Researcher: How does a nanobody grip a surface that mixes acidic, basic and nonpolar side chains with a glycine-containing loop? That is the problem posed by this site on an ArsR-family transcriptional regulator from Thermovirga.

The target sequence is MICYNDNKNYERKVEILKAMAHPVRLAILEKLRAGDMCACVIADMFESDRTTVSKHLAILKKAGLVDDIKEGRNIIYHLKMPCILDVMPCIEKVINQERERKCCSSGSE

The starting nanobody is QVQLQESGGGLVQAGGSLRLSCAASGSISDDDIMGWYRQAPGKQREFVAISYKDYRRSAGSVKGRFTISRDNAKNTVYLQMNSLEPEDTAVYYCNVYKDSSLYWGQGTQVTVSA

This is the structural model for those sequences.
Amino acid sequence: MICYNDNKNYERKVEILKAMAHPVRLAILEKLRAGDMCACVIADMFESDRTTVSKHLAILKKAGLVDDIKEGRNIIYHLKMPCILDVMPCIEKVINQERERKCCSSGSE
Amino acid sequence: QVQLQESGGGLVQAGGSLRLSCAASGSISDDDIMGWYRQAPGKQREFVAISYKDYRRSAGSVKGRFTISRDNAKNTVYLQMNSLEPEDTAVYYCNVYKDSSLYWGQGTQVTVSA
Repeated sequence: MICYNDNKNYERKVEILKAMAHPVRLAILEKLRAGDMCACVIADMFESDRTTVSKHLAILKKAGLVDDIKEGRNIIYHLKMPCILDVMPCIEKVINQERERKCCSSGSE
Repeated sequence: QVQLQESGGGLVQAGGSLRLSCAASGSISDDDIMGWYRQAPGKQREFVAISYKDYRRSAGSVKGRFTISRDNAKNTVYLQMNSLEPEDTAVYYCNVYKDSSLYWGQGTQVTVSA
């Protein structure tokens, strides 16, 4: 079987990016870099109910960004591709430049 | 700005035990996620154990043999490794997720001889 990757599969790239494009889902991905954990632990970190966190985890799983593993009555989540977060330092750079400009503007305004 | 220092690694015979320690340079609270990873030569870094508040979990590959614990007063996380096997040979790294940042130690070598 030959798998074609046209380097231009933007629809699939956008699906993955859309799955990441939420503050809670980004934070979930970043916390899962620390280790695999259950939805209950993730919910505690956000002081959010488990149903809300489970919906976010389902979106991430559907996009292929996390796996779930059943261990007894617990579902453990694993970040499949930590490298997807390598863009975050560049994004932080943009944010820091914006803050520096706002800080100077606020002092003038 | 959290610095992590692992210790307790070394050479041990199969069936033996080791206790790894990881001391953090700053205050560690229950809200901080602490854990252990390992990397064997030629392999990818592998999750070993995690601690967050009262939650503790070890990876399936080491379940029942490795136990994580923490002492926030000493800013330290531990990994108790029992029934060691040659396949456990690796560099062991601790990490801390604190204030939206992930910090890693430099690692400590564990070698298990047959």

Modeller: All structures here, and all verdicts on whether a mutation helps, harms or preserves binding, are computed rather than measured. Numbering is sequential along each chain. The site comprises target helix residues E30 to A34, loop G35 to C38, helix residues V41, D44 and M45, and strand residues E71 and I76.

Researcher: What happens with Y to M at position 55 and R to Y at position 57, both in CDR2?

Modeller: The pair is predicted to be very damaging. Binder Y55 lies against target M37, C38 and V41 and hydrogen-bonds to the C38 backbone, while binder R57 forms a salt bridge with E71 and touches I76. The mutant has no reliable pose, and neither mutation can be blamed individually.

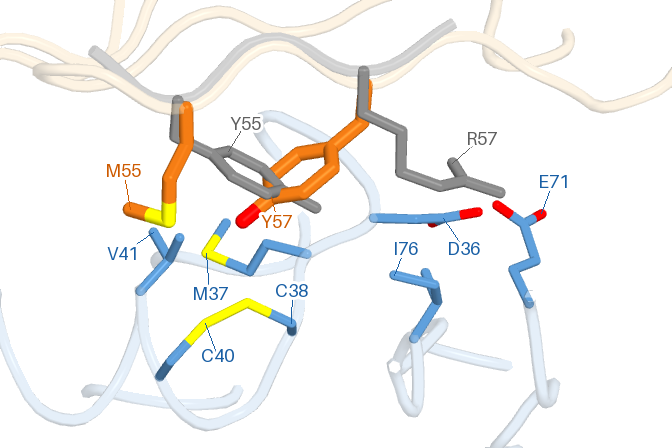
Y to M at position 55 and R to Y at position 57, overlaid on the earlier pose near target C38 and E71, with old side chains gray, new ones orange and target residues blue. Dashes in these pictures mark polar contacts in a single prediction; a bond that most other predictions lack is treated as absent in the text.

Researcher: And R to V at position 57 alone?

Modeller: It comes out far behind in the prediction, with no dependable placement. Valine is probably too short and nonpolar to engage target E71.

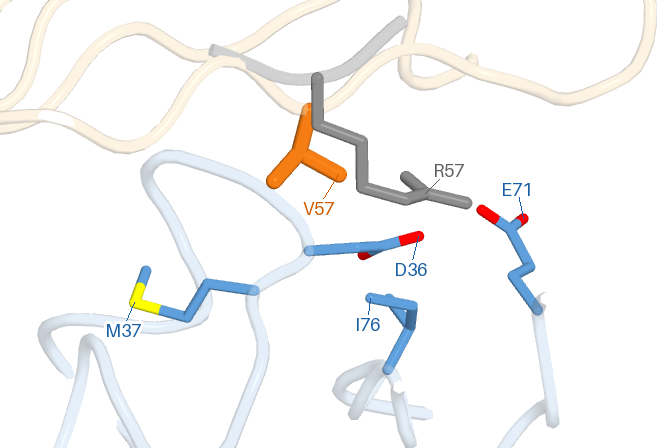
R to V at position 57, overlaid on the earlier pose near target E71 and I76.

Researcher: What about Y to K at position 97, in CDR3?

Modeller: That is expected to reduce affinity sharply. The tyrosine rests against target E30 and K31, and the mutant's pose is uncertain. Lysine might suit E30, but repulsion from K31 may matter more.

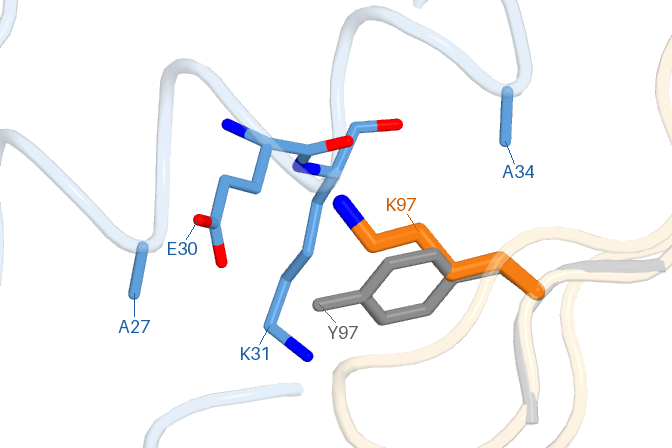
Y to K at position 97, overlaid on the earlier pose near target E30 and K31.

Researcher: Suppose we combine Y to W at position 55, R to V at position 57 and Y to T at position 97?

Modeller: This mutant is predicted to bind far worse, and no convincing complex emerges. The valine is already damaging alone, so we learn little about tryptophan or threonine.

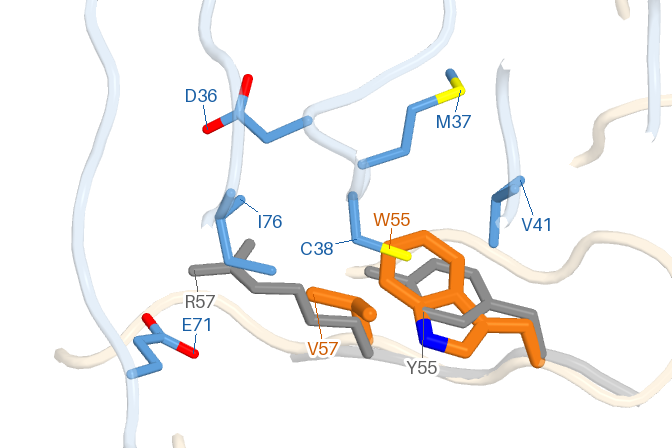
Y to W at position 55 and R to V at position 57, overlaid on the earlier pose near target M37 and E71.

Researcher: How about Y to F at position 55 with Y to R at position 97?

Modeller: The pair falls far behind in the prediction, without a trustworthy pose. Phenylalanine lacks the hydroxyl to bond with target C38, and arginine would bring positive charge near target K31. Either could be responsible.

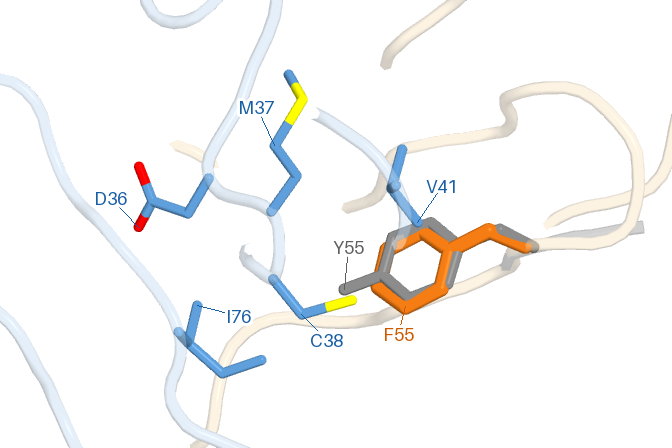
Y to F at position 55, overlaid on the earlier pose near target C38 and V41.

Researcher: Take D to K at position 31 in CDR1, S to A at position 58 in CDR2, and Y to D at position 97.

Modeller: Together they are predicted to be advantageous, and this mutant becomes the incumbent. Binder D97 gives up the tyrosine's contact with target E30 but forms a salt bridge with target K31. Binder positions 31 and 58 make no lasting contact before or after. Charge pairing is a plausible cause, though it is not isolated.

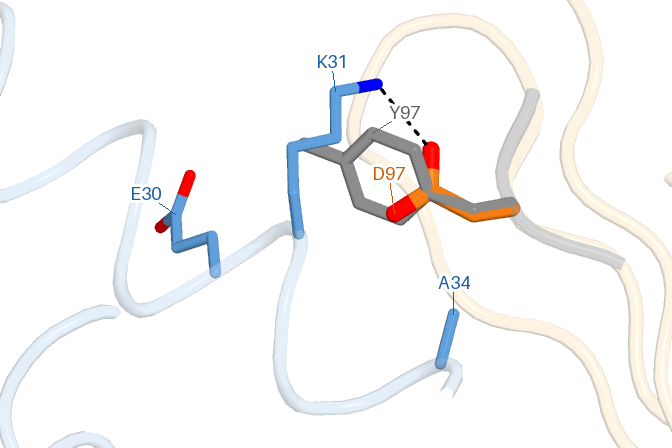
Y to D at position 97, beside target E30 and K31.

Researcher: What of I to L at position 50 and Y to I at position 52, in CDR2?

Modeller: The prediction puts them behind the incumbent. Leucine touches target G35 just as isoleucine does. Binder Y52 spans V41, D44 and M45 and hydrogen-bonds to D44, whereas I52 keeps only M45, a likely cost. Binder N95 also loses its hydrogen bond to the A34 backbone.

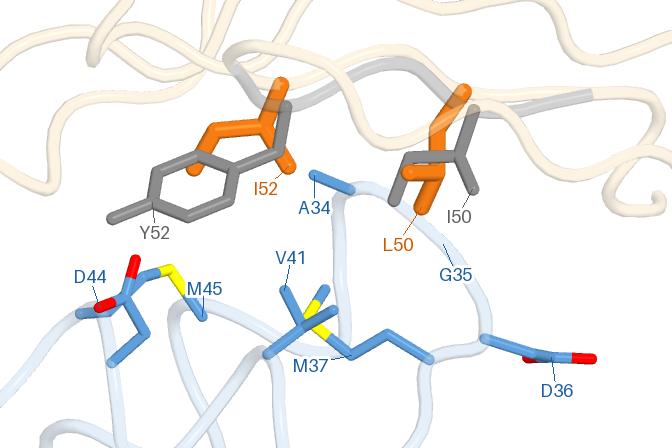
I to L at position 50 and Y to I at position 52, near target G35, D44 and M45.

Researcher: And I to K at position 50, R to K at position 57 and, in CDR3, S to E at position 100?

Modeller: Affinity is expected to be greatly reduced, and the pose is unresolved. Lysine puts a charge where isoleucine meets target G35, and may reach E71 less well than arginine. Binder S100 only grazes E30, K31 and R33. The effects cannot be separated here.

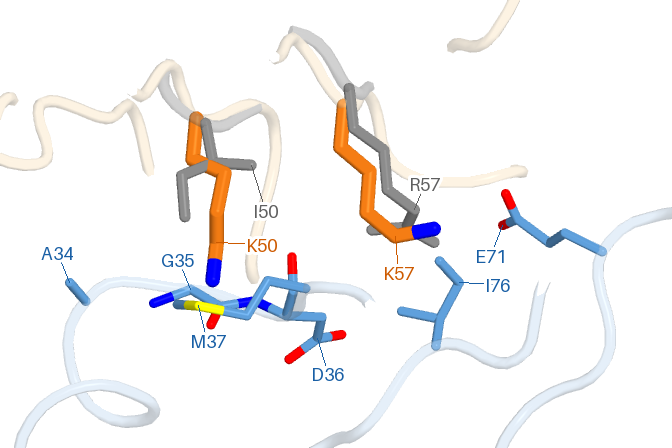
I to K at position 50 and R to K at position 57, overlaid on the earlier pose near target G35 and E71.

Researcher: What about Y to F at position 52, Y to S at position 55 and S to I at position 100?

Modeller: That combination is predicted to be severely damaging, with no credible placement. Phenylalanine cannot hydrogen-bond to target D44, and serine offers little to cover M37, C38 and V41. Both are suspects, and the isoleucine's part is unknown.

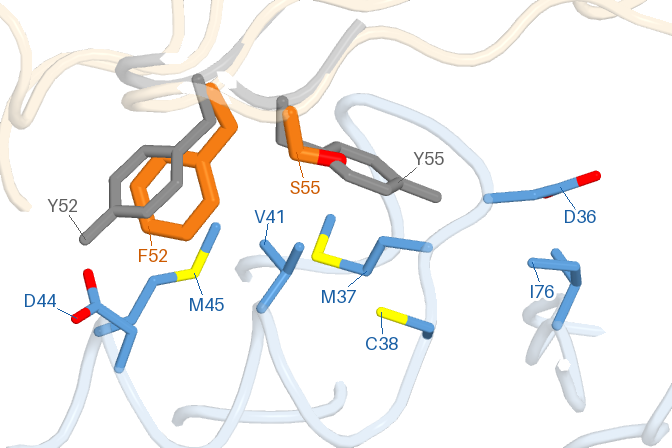
Y to F at position 52 and Y to S at position 55, overlaid on the earlier pose near target V41 and D44.

Researcher: Consider I to L at position 50 with N to V at position 95, in CDR3.

Modeller: This comes out ahead in the prediction and is the new incumbent. Binder L50 still meets target G35. V95 loses asparagine's hydrogen bond to the A34 backbone and only brushes that residue, while binder S100 gains a backbone hydrogen bond to R33. The contacts do not clearly explain the gain.

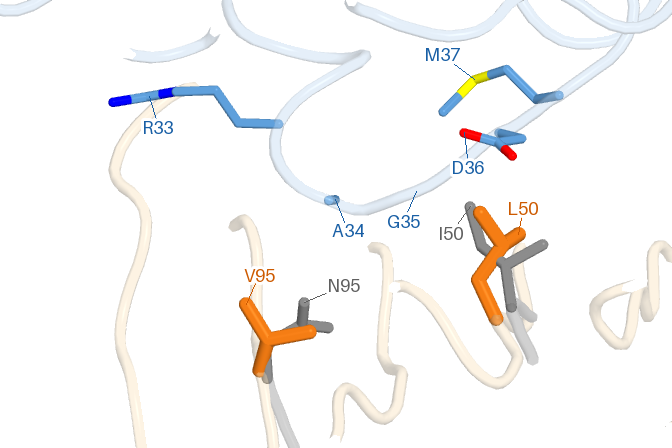
I to L at position 50 and N to V at position 95, near target A34 and G35.

Researcher: What does L to R at position 102, in CDR3, do?

Modeller: It is predicted to bind much worse. Leucine nestles against target R33 and A34. Arginine bonds to the R33 backbone but leaves A34 and sets like charges together, probably at a cost. Binder R57 gains a salt bridge to D36, but D97 loses its bridge to K31 and F47 its contact with D36.

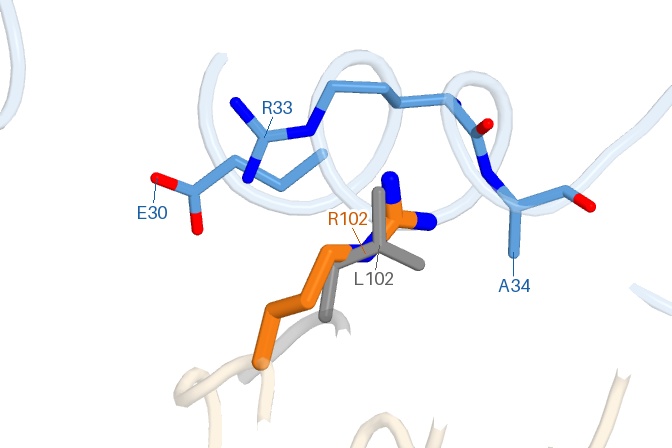
L to R at position 102, beside target R33 and A34.

Researcher: And L to F at position 50 with L to M at position 102?

Modeller: They come out far behind in the prediction. Binder F50 extends from target G35 to D36 and M37, and M102 keeps leucine's partners. Yet binder Y37 loses its packing with A34, F47 with D36, and D97 with K31. The new side chains may push the surfaces out of register.

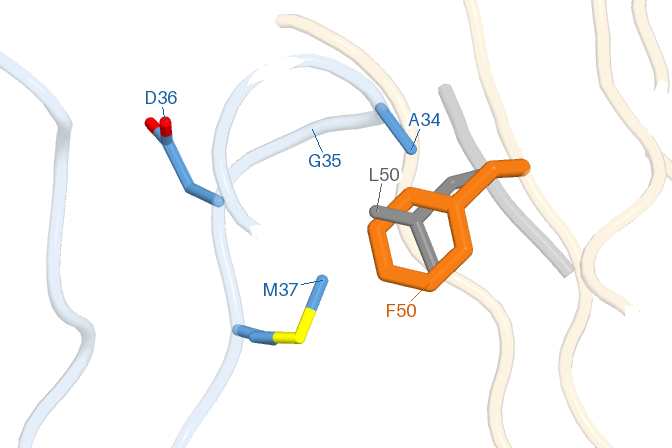
L to F at position 50, near target G35, D36 and M37.

Researcher: How does S to E at position 100 fare alone?

Modeller: It is predicted to be tolerated, about level with the incumbent, which stays. The backbone hydrogen bond to target R33 disappears and glutamate finds no stable partner, so that bond seems dispensable.

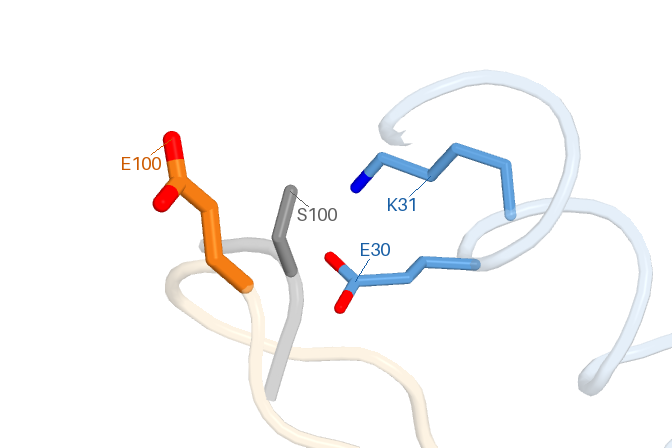
S to E at position 100, near target E30 and K31.

Researcher: And R to Y at position 57 by itself?

Modeller: It is expected to enhance affinity, and the mutant takes over as incumbent. Tyrosine replaces the salt bridge to target E71 with a hydrogen bond and lies against D36, E71 and I76. Binder framework residue K63 now pairs with E71, and Y55 regains a bond to the C38 backbone that had lapsed. The earlier double mutant may therefore have suffered from its methionine, although the background also differs.

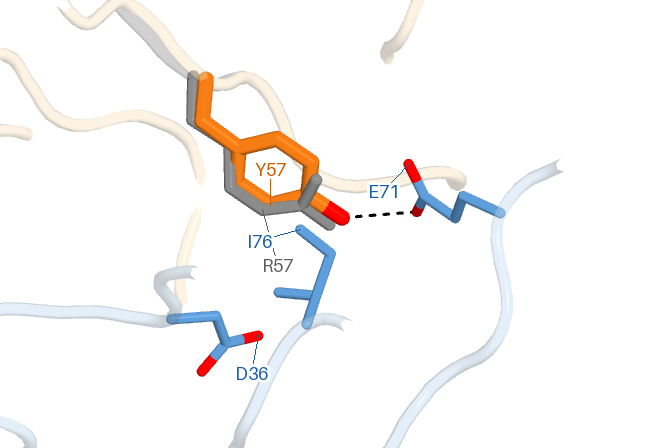
R to Y at position 57, beside target D36, E71 and I76.

Researcher: What about Y to R at position 52?

Modeller: Binding is predicted to be worse. Arginine forms a salt bridge with target D44 and keeps M45, but loses V41. Binder K53 already pairs with D44 in the incumbent, so another charge may not repay the lost ring.

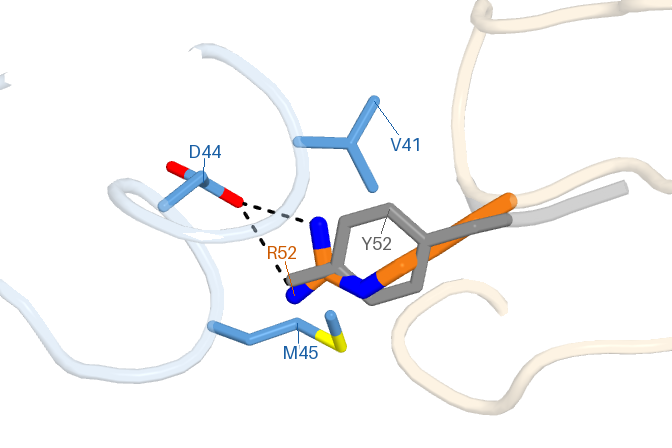
Y to R at position 52, beside target V41, D44 and M45.

Researcher: And Y to L at position 52?

Modeller: That also comes out behind in the prediction. Leucine retains only target M45, while binder I33 loses M45 and Y37 loses a hydrogen bond to the G35 backbone. Nonpolar character alone seems insufficient.

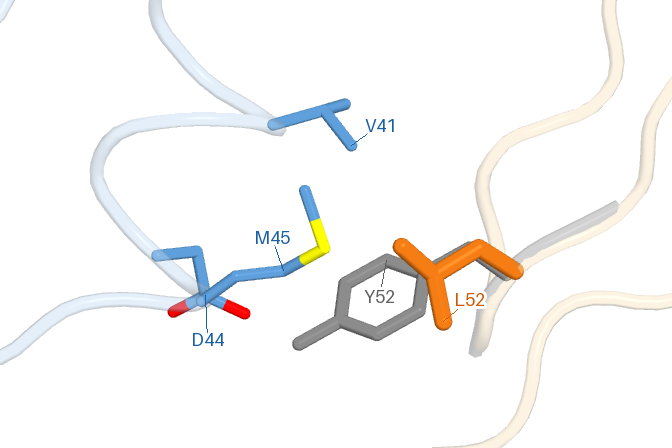
Y to L at position 52, beside target V41, D44 and M45.

Researcher: What happens with L to W at position 102?

Modeller: It is predicted to be highly damaging. Tryptophan still touches target R33 and A34, and binder K53 gains packing with D44, but binder Y37 loses its packing with A34 and G35 and its bond to G35. The bulky ring may prise the framework away.

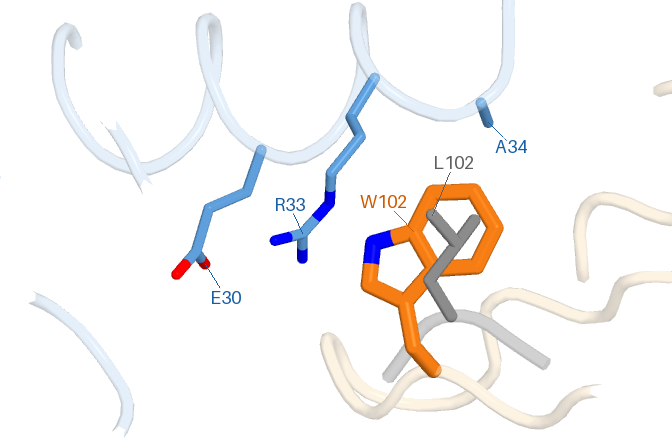
L to W at position 102, beside target R33 and A34.

Researcher: And Y to N at position 55?

Modeller: Affinity is expected to fall steeply, and the pose becomes unreliable. Asparagine can hydrogen-bond, but probably lacks the reach and surface to cover target M37, C38 and V41.

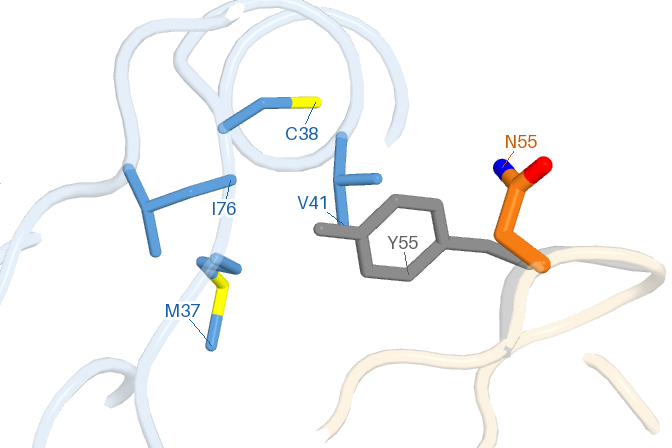
Y to N at position 55, overlaid on the earlier pose near target M37, C38 and V41.

Researcher: Which design is best overall?

Modeller: The incumbent carrying binder K31, L50, Y57, A58, V95 and D97. It is predicted to bind far better than the start, with a confidently modelled interface.

Its sequence is QVQLQESGGGLVQAGGSLRLSCAASGSISDKDIMGWYRQAPGKQREFVALSYKDYRYAAGSVKGRFTISRDNAKNTVYLQMNSLEPEDTAVYYCVVDKDSSLYWGQGTQVTVSA

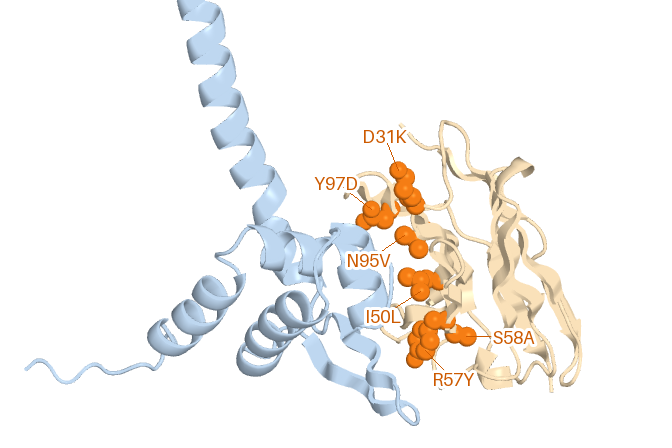
The final complex, with the target pale blue, the binder pale orange and side chains that differ from the start as orange spheres.

Researcher: So what does this target want from a binder?

Modeller: The predictions favor tyrosines at binder positions 52, 55 and 57, each combining ring packing with a hydrogen bond, to target D44, the C38 backbone and E71 respectively. Around them, binder K53, K63 and D97 pair with target D44, E71 and K31. Framework Y37 and F47, with aliphatic residues at 33, 50 and 102, fit closely over the stretch from target R33 to D36, and position 100 appears more forgiving. The predictions argue against positive charge at 97 or 102, a bulky ring at 102, and replacing the tyrosines with short or purely aliphatic side chains.